A binder for this site has to satisfy two chemistries at once. The target offers a greasy patch of leucine, isoleucine, valine and phenylalanine side chains, and around it a polar rim that carries acidic residues, an arginine and exposed backbone. Greasy side chains suit the patch but do nothing for the charges, while polar ones pay a price if they are buried without a partner. The target is the toxin YoeB from a Patescibacteria group bacterium, and the binder is a nanobody, a single antibody domain that reaches its target mainly through three loops, CDR1, CDR2 and CDR3. Structures and effects on binding alike are computed by a prediction model, not measured.

Target sequence: MIVLPLSFRLEKYLVKRGLKTKHQKQVKLLSQNLRHPGLHVERLEPKSLGFYSFRLDRQFRVIFVYLPEENAIQIVDITDHYQK
Starting nanobody, the first template: DVQLQESGGGSVQAGGSLTLSCTASGLYISYLPMGWYRQAPGKERELIATITRDGTTNYKDSVQGRFIITRDNTGDNTKSTVTLQMNRLKPEDTAVYYCNTVIPGRTLGTWGQGTRVTVSS

In silico complex, binder last:
């Protein structure tokens, strides 16, 4: 499973908050096993939109979509509002 | 990053029709749900119609039955065209219309300049 590179906006977001090392760790886990217990992957509501999240730490989650034709993951957002 | 360009706005009399167009590119945009938003003077921007990659649509009650969102994902997954057919237009539909992605609780980053729709009675 390939995780596509972050956009410049999201790279900047991680750097500003000191989250780059945590993000790299979680992305490595994600690429190896989507069901790794440390990730806490969740499907977001409304489910018809097709978004998932994984845990970055206690405060932050990473929002992503799966790209079936590319067999890849595109990260689209990083947020501290994990249930909204 | 994602690029968004709206077009097709104009002035019409009440009861008329307009077709808005949005060209979107960047990322694998064709996998992302897209929506039309509008902002009337002095009001907050509101989401009025959505469409998923597979063509599933949802509409705000105020436009249900009058507006039709459609999507054309050509074979290039980094590009998408989204259209809003607006029928039986009313003066309260007067607004600047924007397209963007629909992500739970937000959008990807930036807004275009939008396209203005004016409906006179």
């Amino acid at each position: 499973m390939i995780v596509l590179p972050l956009s410049f906006r999201l790279e900047k977001y991680l750097v500003k908050r000191g989250l780059k090392t945590k993000h790299q760790k979680q992305v490595k886990l994600l690429s190896q096993n989507l069901r790794h217990p440390g990730l806490h992957v969740e499907r977001l509501e409304p489910k018809s939109l097709g978004f998932y999240s994984f845990r970055l730490d206690r405060q932050f989650r990473v929002i992503f979509v799966y790209l079936p034709e590319e067999n890849a993951i595109q990260i689209v957002d990083i947020t501290d509002h994990y249930q909204k | 990053d994602v690029q968004l360009q709206e077009s097709g706005g104009g002035s019409v009399q009440a009861g008329g029709s307009l077709t808005l167009s949005c060209t979107a590119s960047g990322l694998y945009i064709s996998y992302l749900p897209m929506g039309w938003y509008r902002q009337a003077p002095g009001k907050e921007r509101e989401l009025i119609a959505t469409i998923t990659r597979d063509g599933t649509t949802n509409y705000k009650d105020s436009v249900q039955g009058r507006f039709i969102i459609t999507r054309d994902n050509t074979g290039d997954n980094t590009k998408s065209t989204v259209t809003l057919q607006m029928n039986r237009l009313k003066p309260e539909d007067t607004a600047v219309y924007y397209c963007n992605t629909v992500i739970p609780g937000r959008t990807l980053g930036t807004w275009g300049q939008g396209t203005r729709v004016t409906v006179s009675s």

Residues are numbered sequentially along each chain. In the starting model, the binder's CDR1 and CDR3 cover the greasy patch around the target's Phe51, while Arg53 in CDR2 faces the acidic Glu69.

Problem: In CDR1, the template's Tyr31 packs on the target's Leu67 and Pro68 and hydrogen-bonds to Glu70 and to the backbone of Glu69. The trial makes one swap, Tyr31 to Leu. What happens when the side chain stays greasy but loses its ring and hydroxyl?

Solution: The variant ranks worse, and the template stands. The model cannot place Leu31 with confidence. Leucine has no polar group with which to replace the tyrosine's hydrogen bonds, which probably explains the drop.

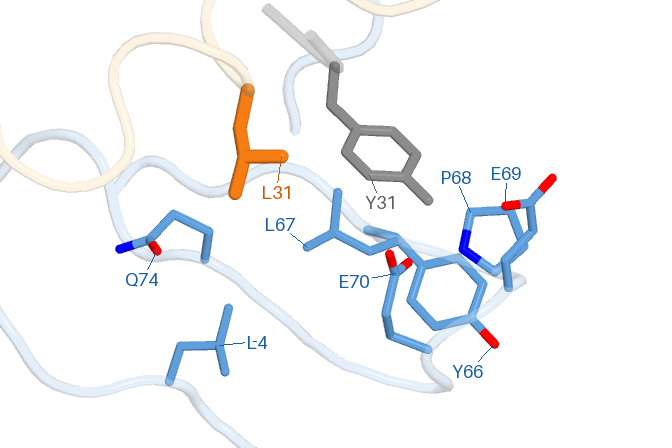
Tyr31 to Leu, with the old side chain in gray, the new one in orange and target residues including Leu67, Glu69 and Glu70 in blue. These views use one predicted model apiece and draw its polar contacts as dashes; the text goes by what most predictions agree on, which may be fewer bonds.

Problem: Three swaps come together: Pro33 to Tyr in CDR1, Arg53 to Tyr in CDR2 and Pro104 to Tyr in CDR3. Pro33 packs on the target's Leu49 and Phe51, Pro104 on Leu44, Leu49 and Phe51, and Arg53 forms a salt bridge with Glu69. Can three tyrosines take over?

Solution: Computed binding goes down sharply, so the template is unchanged. None of the tyrosines settles into a reliable position. Two small prolines become bulky and a positive charge facing an acid disappears; either could hurt, and the trial cannot separate them.

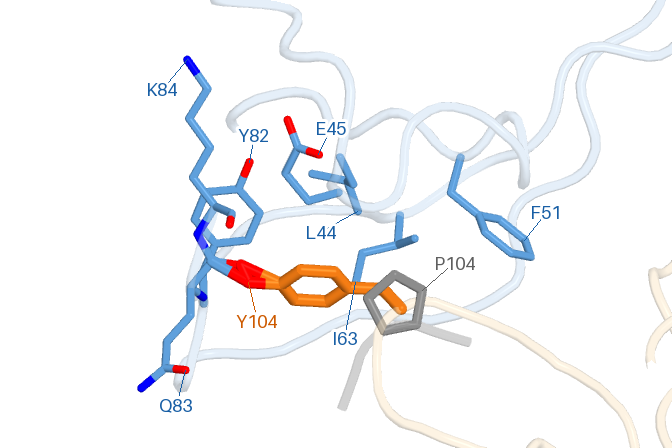
Pro104 to Tyr, shown near the target's Leu44, Phe51 and Ile63.

Problem: Arg106 in CDR3 forms a salt bridge with the target's Asp77 and packs on it, but also sits near Arg9, another positive charge. The swap is Arg106 to Gly. How much does this arginine contribute?

Solution: Hardly anything, by this prediction: the variant ranks level with the template, which is kept. Gly106 makes no steady contact, and neighboring Pro104 trades Leu49 for Ile63. Perhaps the attraction to Asp77 was largely offset by the repulsion from Arg9.

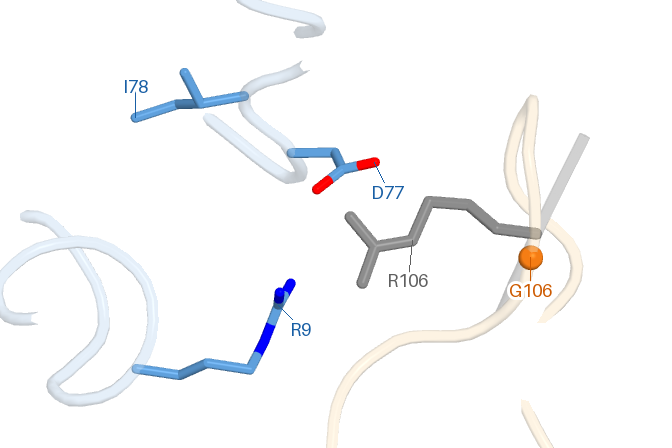
Arg106 to Gly, with the target's Arg9, Asp77 and Ile78.

Problem: The next trial combines Leu27 to Tyr in CDR1 with Gly105 to Asn and Leu108 to Tyr in CDR3. Leu27 packs on the target's Gln74, Leu108 packs on Val76, and Gly105 has no steady contact. What do three more polar side chains do here?

Solution: The variant outperforms the template in silico and replaces it, carrying all three swaps forward. Tyr27 packs on Pro5, Leu6 and Ser7 and hydrogen-bonds to the backbone of Pro5. Asn105 packs on Ile63, Tyr82 and Gln83 and hydrogen-bonds to the backbone of Gln83. Tyr108 finds no steady partner. Arg53 now pairs with Glu70. The new polar contacts at 27 and 105 plausibly help, though the swaps were not tested apart.

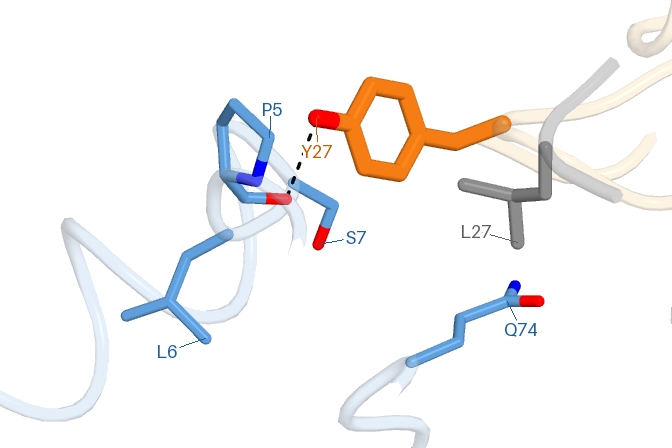
Leu27 to Tyr, beside the target's Pro5, Leu6, Ser7 and Gln74.

Problem: In the new template, Tyr31 packs on the target's Leu4, Leu67 and Gln74, Pro104 packs on Leu44 and Phe51, and Tyr108 has no steady contact. The swaps are Tyr31 to Phe, Pro104 to Ile and Tyr108 to Glu. Does the interface tolerate them?

Solution: The set is expected to reduce affinity by a large margin, and the template stays. Phe31 keeps only Leu67, Ile104 retains both of its partners, and Glu108 still touches nothing steadily. Nearby, Ile103 loses Phe51 and Val76. That loss of greasy contact may matter, but no single swap can be blamed.

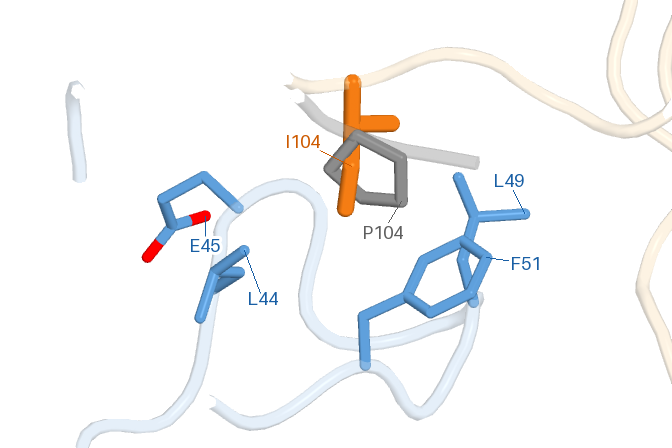
Pro104 to Ile, with the target's Leu44, Leu49 and Phe51.

Problem: Now Tyr27 goes to Phe, Pro33 to Arg and Asn105 to Phe. Tyr27 and Asn105 each hydrogen-bond to target backbone, at Pro5 and Gln83 respectively, while Pro33 packs on Leu49 and Phe51. What follows when two polar groups go and a charge arrives?

Solution: The variant ranks far worse, leaving the template in place, and the model is unsure of all three new side chains. Phenylalanine cannot make the side-chain hydrogen bonds lost at 27 and 105, and arginine brings a charge to a greasy spot. Any of these may contribute.

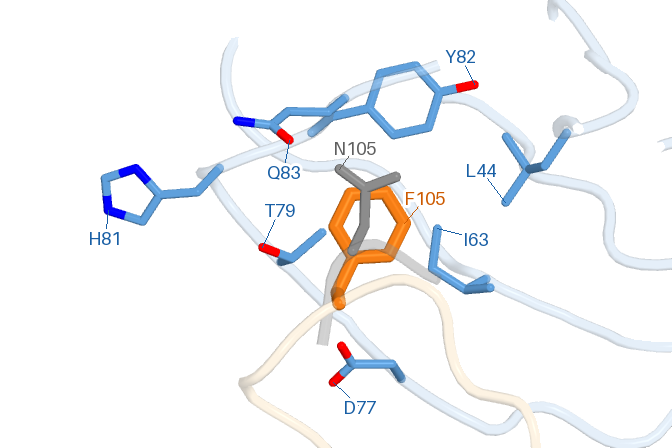
Asn105 to Phe, near the target's Ile63, Tyr82 and Gln83.

Problem: Arg53 holds its salt bridge with the target's Glu70, Pro104 packs on Leu44 and Phe51, and Tyr108 lacks a steady contact. The swaps are Arg53 to Pro, Pro104 to Arg and Tyr108 to Gly. Can the positive charge move from CDR2 to CDR3?

Solution: Not in this model: computed binding falls steeply, and the template is retained. No replacement is placed with confidence. Proline cannot pair with Glu70, and a charged arginine is a poor match for Leu44 and Phe51, so both changes are suspects.

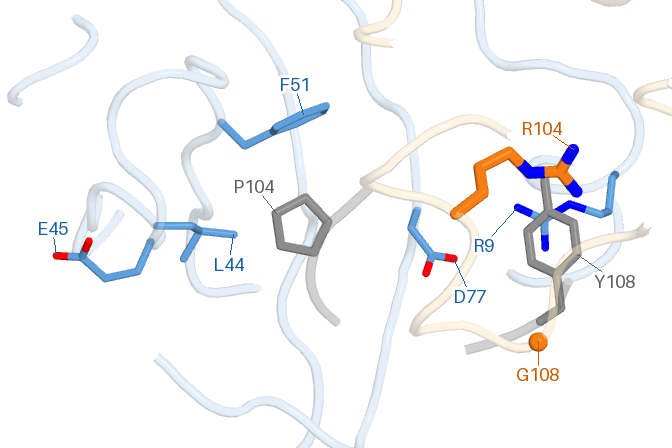
Pro104 to Arg and Tyr108 to Gly, with the variant laid onto the earlier design's pose, near the target's Arg9, Leu44, Phe51 and Asp77.

Problem: Three CDR1 neighbors change: Tyr28 to His, Tyr31 to Phe and Leu32 to Met. Tyr28 packs on the target's Leu4 and Gln74, with its backbone hydrogen-bonded to Gln74. Tyr31 packs on Leu4, Leu67 and Gln74, and Leu32 makes only slight contact with the greasy patch. How much change can the loop absorb?

Solution: The variant underperforms the template in silico by a wide margin and is dropped. All three new residues lack a dependable position, so the contacts do not show which swap does the damage.

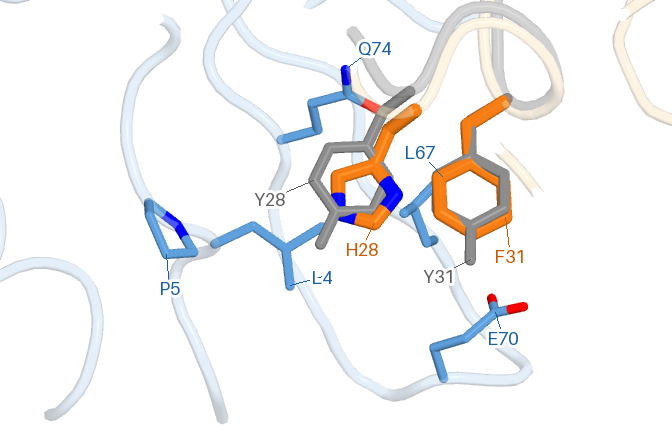
Tyr31 to Phe and Tyr28 to His, with the target's Leu4, Leu67, Glu70 and Gln74.

Problem: Tyr31 goes to Leu, Asn105 to Ala and Tyr108 to Pro. Tyr31 packs on the target's Leu4, Leu67 and Gln74; Asn105 packs on Ile63, Tyr82 and Gln83 and hydrogen-bonds to the backbone of Gln83; Tyr108 has no steady contact. Will smaller, less polar side chains do?

Solution: A large loss of affinity is predicted, and the template remains. The model gives no trustworthy placement for the new residues. Alanine cannot replace the side-chain hydrogen bond of Asn105, a likely part of the loss, though the other swaps may share in it.

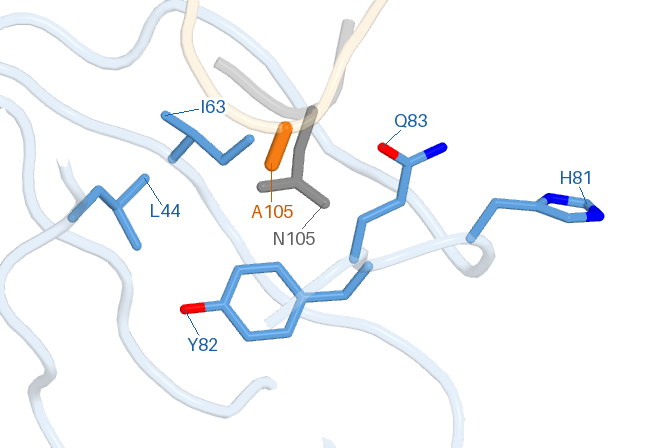
Asn105 to Ala, around the target's Ile63, Tyr82 and Gln83.

Problem: The same contacts of Tyr31 and Asn105 are at stake, along with the salt bridge from Arg53 to the target's Glu70. The swaps are Tyr31 to His, Arg53 to His and Asn105 to Gln. Can other polar side chains serve?

Solution: Computed binding goes up, and the variant becomes the template with all three swaps. His31 packs on Leu67 and Gln74 and hydrogen-bonds to Gln74. His53 packs on Leu67 and hydrogen-bonds to Glu69. Gln105 keeps Tyr82, Gln83 and the backbone hydrogen bond, but not Ile63. Retained polarity probably helps, yet the gain belongs to the set.

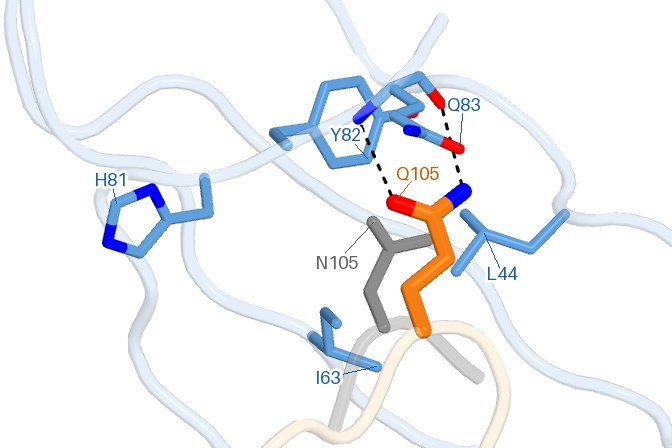
Asn105 to Gln, with the target's Ile63, Tyr82 and Gln83.

Problem: Ile103 in CDR3 packs on the target's Phe51 and Val76. The only swap is Ile103 to Phe, from one greasy side chain to a larger, aromatic one. Does the patch welcome the extra size?

Solution: It does not seem to, for the variant ranks far worse and the template holds. Phe103 still packs on Phe51 and Val76, but Tyr108 loses its packing and hydrogen bond with Arg9. The bulkier ring may be pushing the loop out of place.

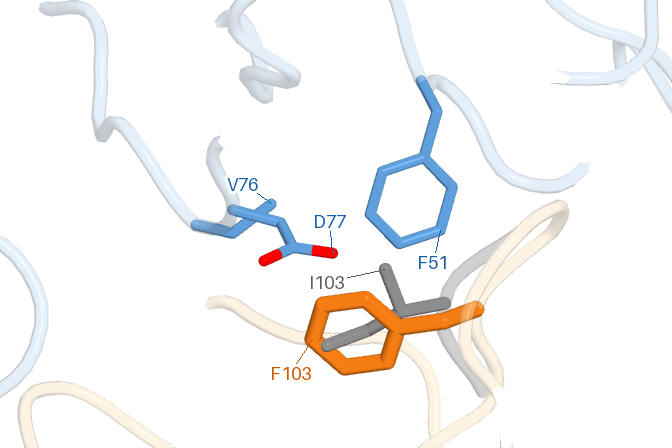
Ile103 to Phe, with the target's Phe51, Val76 and Asp77.

Problem: Tyr27 packs on the target's Pro5, Leu6 and Ser7 and hydrogen-bonds to the backbone of Pro5, while its own backbone bonds to Gln74. The trial has one swap, Tyr27 to Leu. What is this tyrosine worth?

Solution: A great deal, according to the model: affinity is expected to drop sharply, and the template keeps Tyr27. Leu27 retains only the backbone bond to Gln74. His31 and His53 also lose packing, on Gln74 and Leu67. Leucine has neither the ring nor the hydroxyl, which fits the loss.

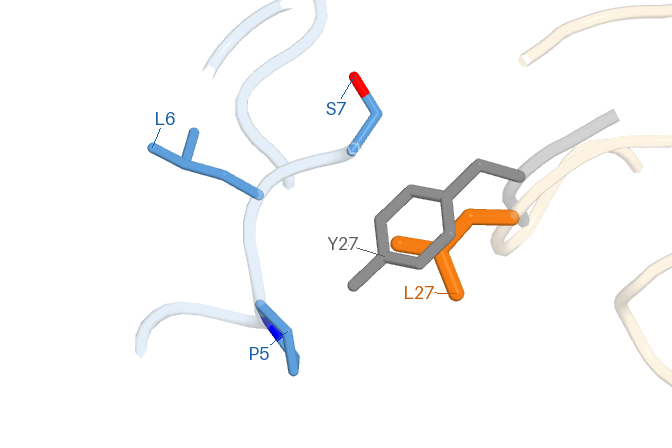
Tyr27 to Leu, beside the target's Pro5, Leu6 and Ser7.

Problem: His53 in CDR2 packs on the target's Leu67 and hydrogen-bonds to Glu69. The swap is His53 to Arg, which restores the starting residue in a changed setting. Which suits this acidic corner better?

Solution: Arginine, by this prediction: the variant ranks better and becomes the template. Arg53 forms a salt bridge with Glu70, although the contacts with Leu67 and Glu69 go. A full positive charge probably suits the acidic pair better than histidine, which is often neutral.

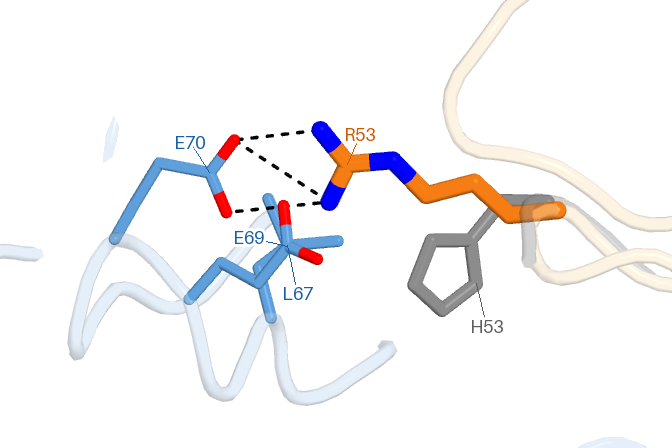
His53 to Arg, with the target's Leu67, Glu69 and Glu70.

Problem: Tyr27 goes to Arg, Arg106 to Tyr and Thr107 to Ile. Tyr27 has its contacts with the target's Pro5, Leu6 and Ser7, Arg106 makes only glancing contact with Asp77, and Thr107 hydrogen-bonds to Asp77 through both side chain and backbone while packing on Asp77 and Thr79. What does the exchange cost?

Solution: Computed binding drops heavily, and the template survives. Arg27 packs on Pro5 and hydrogen-bonds to the backbone of Leu6, and Tyr106 packs on Asp77, but Ile107 has no steady contact. Isoleucine's side chain cannot hydrogen-bond to Asp77, one probable cause among three swaps.

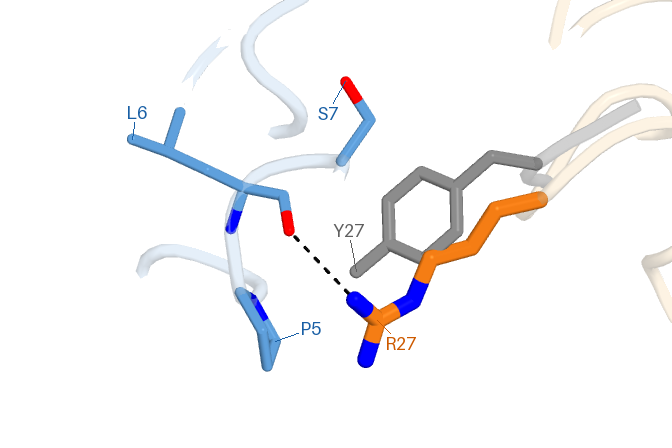
Tyr27 to Arg, near the target's Pro5, Leu6 and Ser7.

Problem: Tyr27 goes to Leu again, now with Thr52 to Ser in CDR2 and Thr107 to Arg in CDR3. Tyr27 and Thr107 have the contacts just described, and Thr52 lightly touches the target's Ser48 and Leu49. Can new polar contacts make up for those removed?

Solution: Evidently not in the model, which ranks the variant far worse; the template stays. Ser52 hydrogen-bonds to the backbone of Ser48, and Arg107 reaches Asp80 and His81. But Leu27 keeps only Ser7, and Arg53 loses its salt bridge with Glu70. The loss of Tyr27 is a likely contributor, since the same swap alone also ranked far worse.

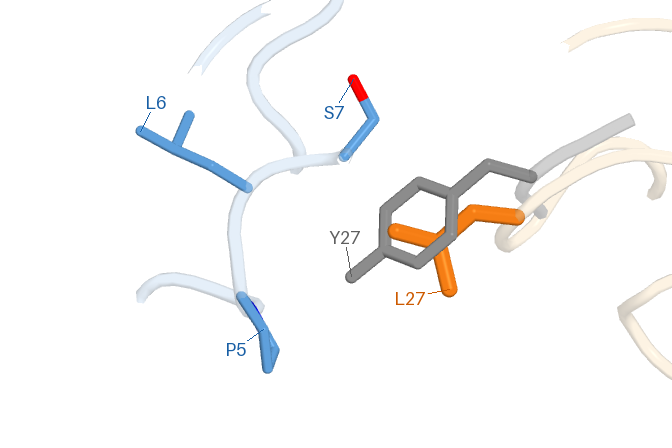
Tyr27 to Leu, with the target's Pro5, Leu6 and Ser7.

Problem: His31 packs on the target's Leu67 and Gln74 and hydrogen-bonds to Gln74. The swap is His31 to Asn, a smaller polar side chain without a ring. Is the ring needed?

Solution: Apparently not much, as the ranking barely moves and the template is kept. Asn31 still packs on Leu67 and hydrogen-bonds to Gln74, although Leu32 loses its packing on Phe51. The shared hydrogen bond may be why the two score alike.

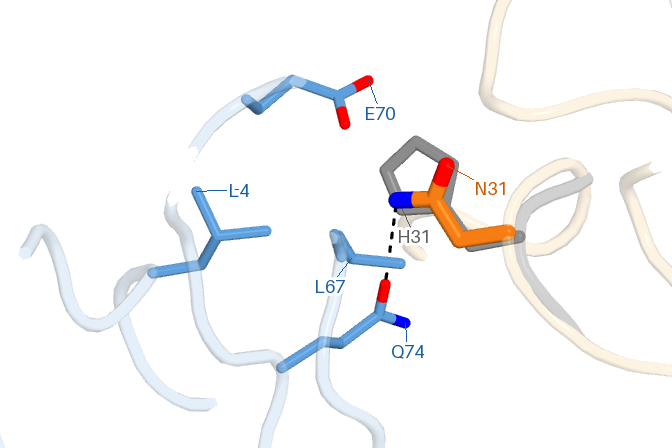
His31 to Asn, with the target's Leu4, Leu67, Glu70 and Gln74.

The best design is therefore the template that came from His53 to Arg. It differs from the start by Leu27 to Tyr, Tyr31 to His, Gly105 to Gln and Leu108 to Tyr, and its predicted binding ranks far better than the start's.

Final sequence: DVQLQESGGGSVQAGGSLTLSCTASGYYISHLPMGWYRQAPGKERELIATITRDGTTNYKDSVQGRFIITRDNTGDNTKSTVTLQMNRLKPEDTAVYYCNTVIPQRTYGTWGQGTRVTVSS

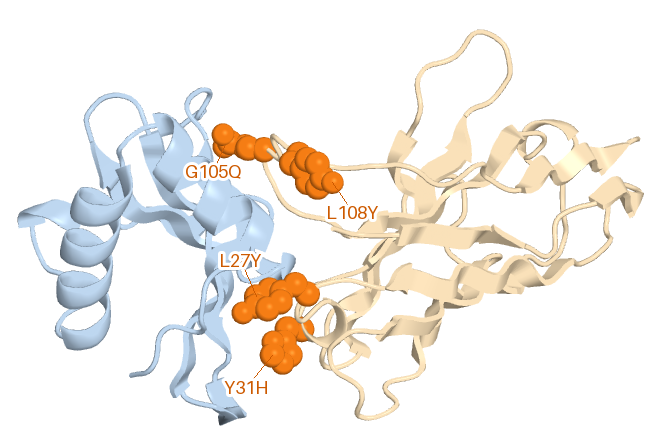
The whole final complex, with the target in pale blue, the binder in pale orange and the side chains that differ from the start as orange spheres.

What does this target want from a binder? The predictions favor a greasy center with a polar, partly charged rim. At 27, they favor tyrosine, which reaches the target's Pro5, Leu6 and Ser7; leucine alone costs much, and phenylalanine and arginine appear only in sets that fail in silico. At 31, a side chain able to hydrogen-bond looks useful, with histidine and asparagine about equal. At 53, arginine facing Glu70 is preferred over histidine in a direct comparison. In the center, isoleucine at 103 is clearly favored over phenylalanine. Prolines at 33 and 104 are best left alone, though their replacements were tried only alongside other swaps. At 105, asparagine and glutamine appear in the improved sets, both bonding to the backbone of Gln83, while alanine and phenylalanine appear in poor ones. Threonine at 107, with its bonds to Asp77, also seems worth keeping, with the same caution. Position 106 looks tolerant, since glycine there changes little, and the role of 108 remains unsettled. The things to avoid are extra bulk or charge against the greasy patch, and the loss of polar groups that already have a partner on the rim.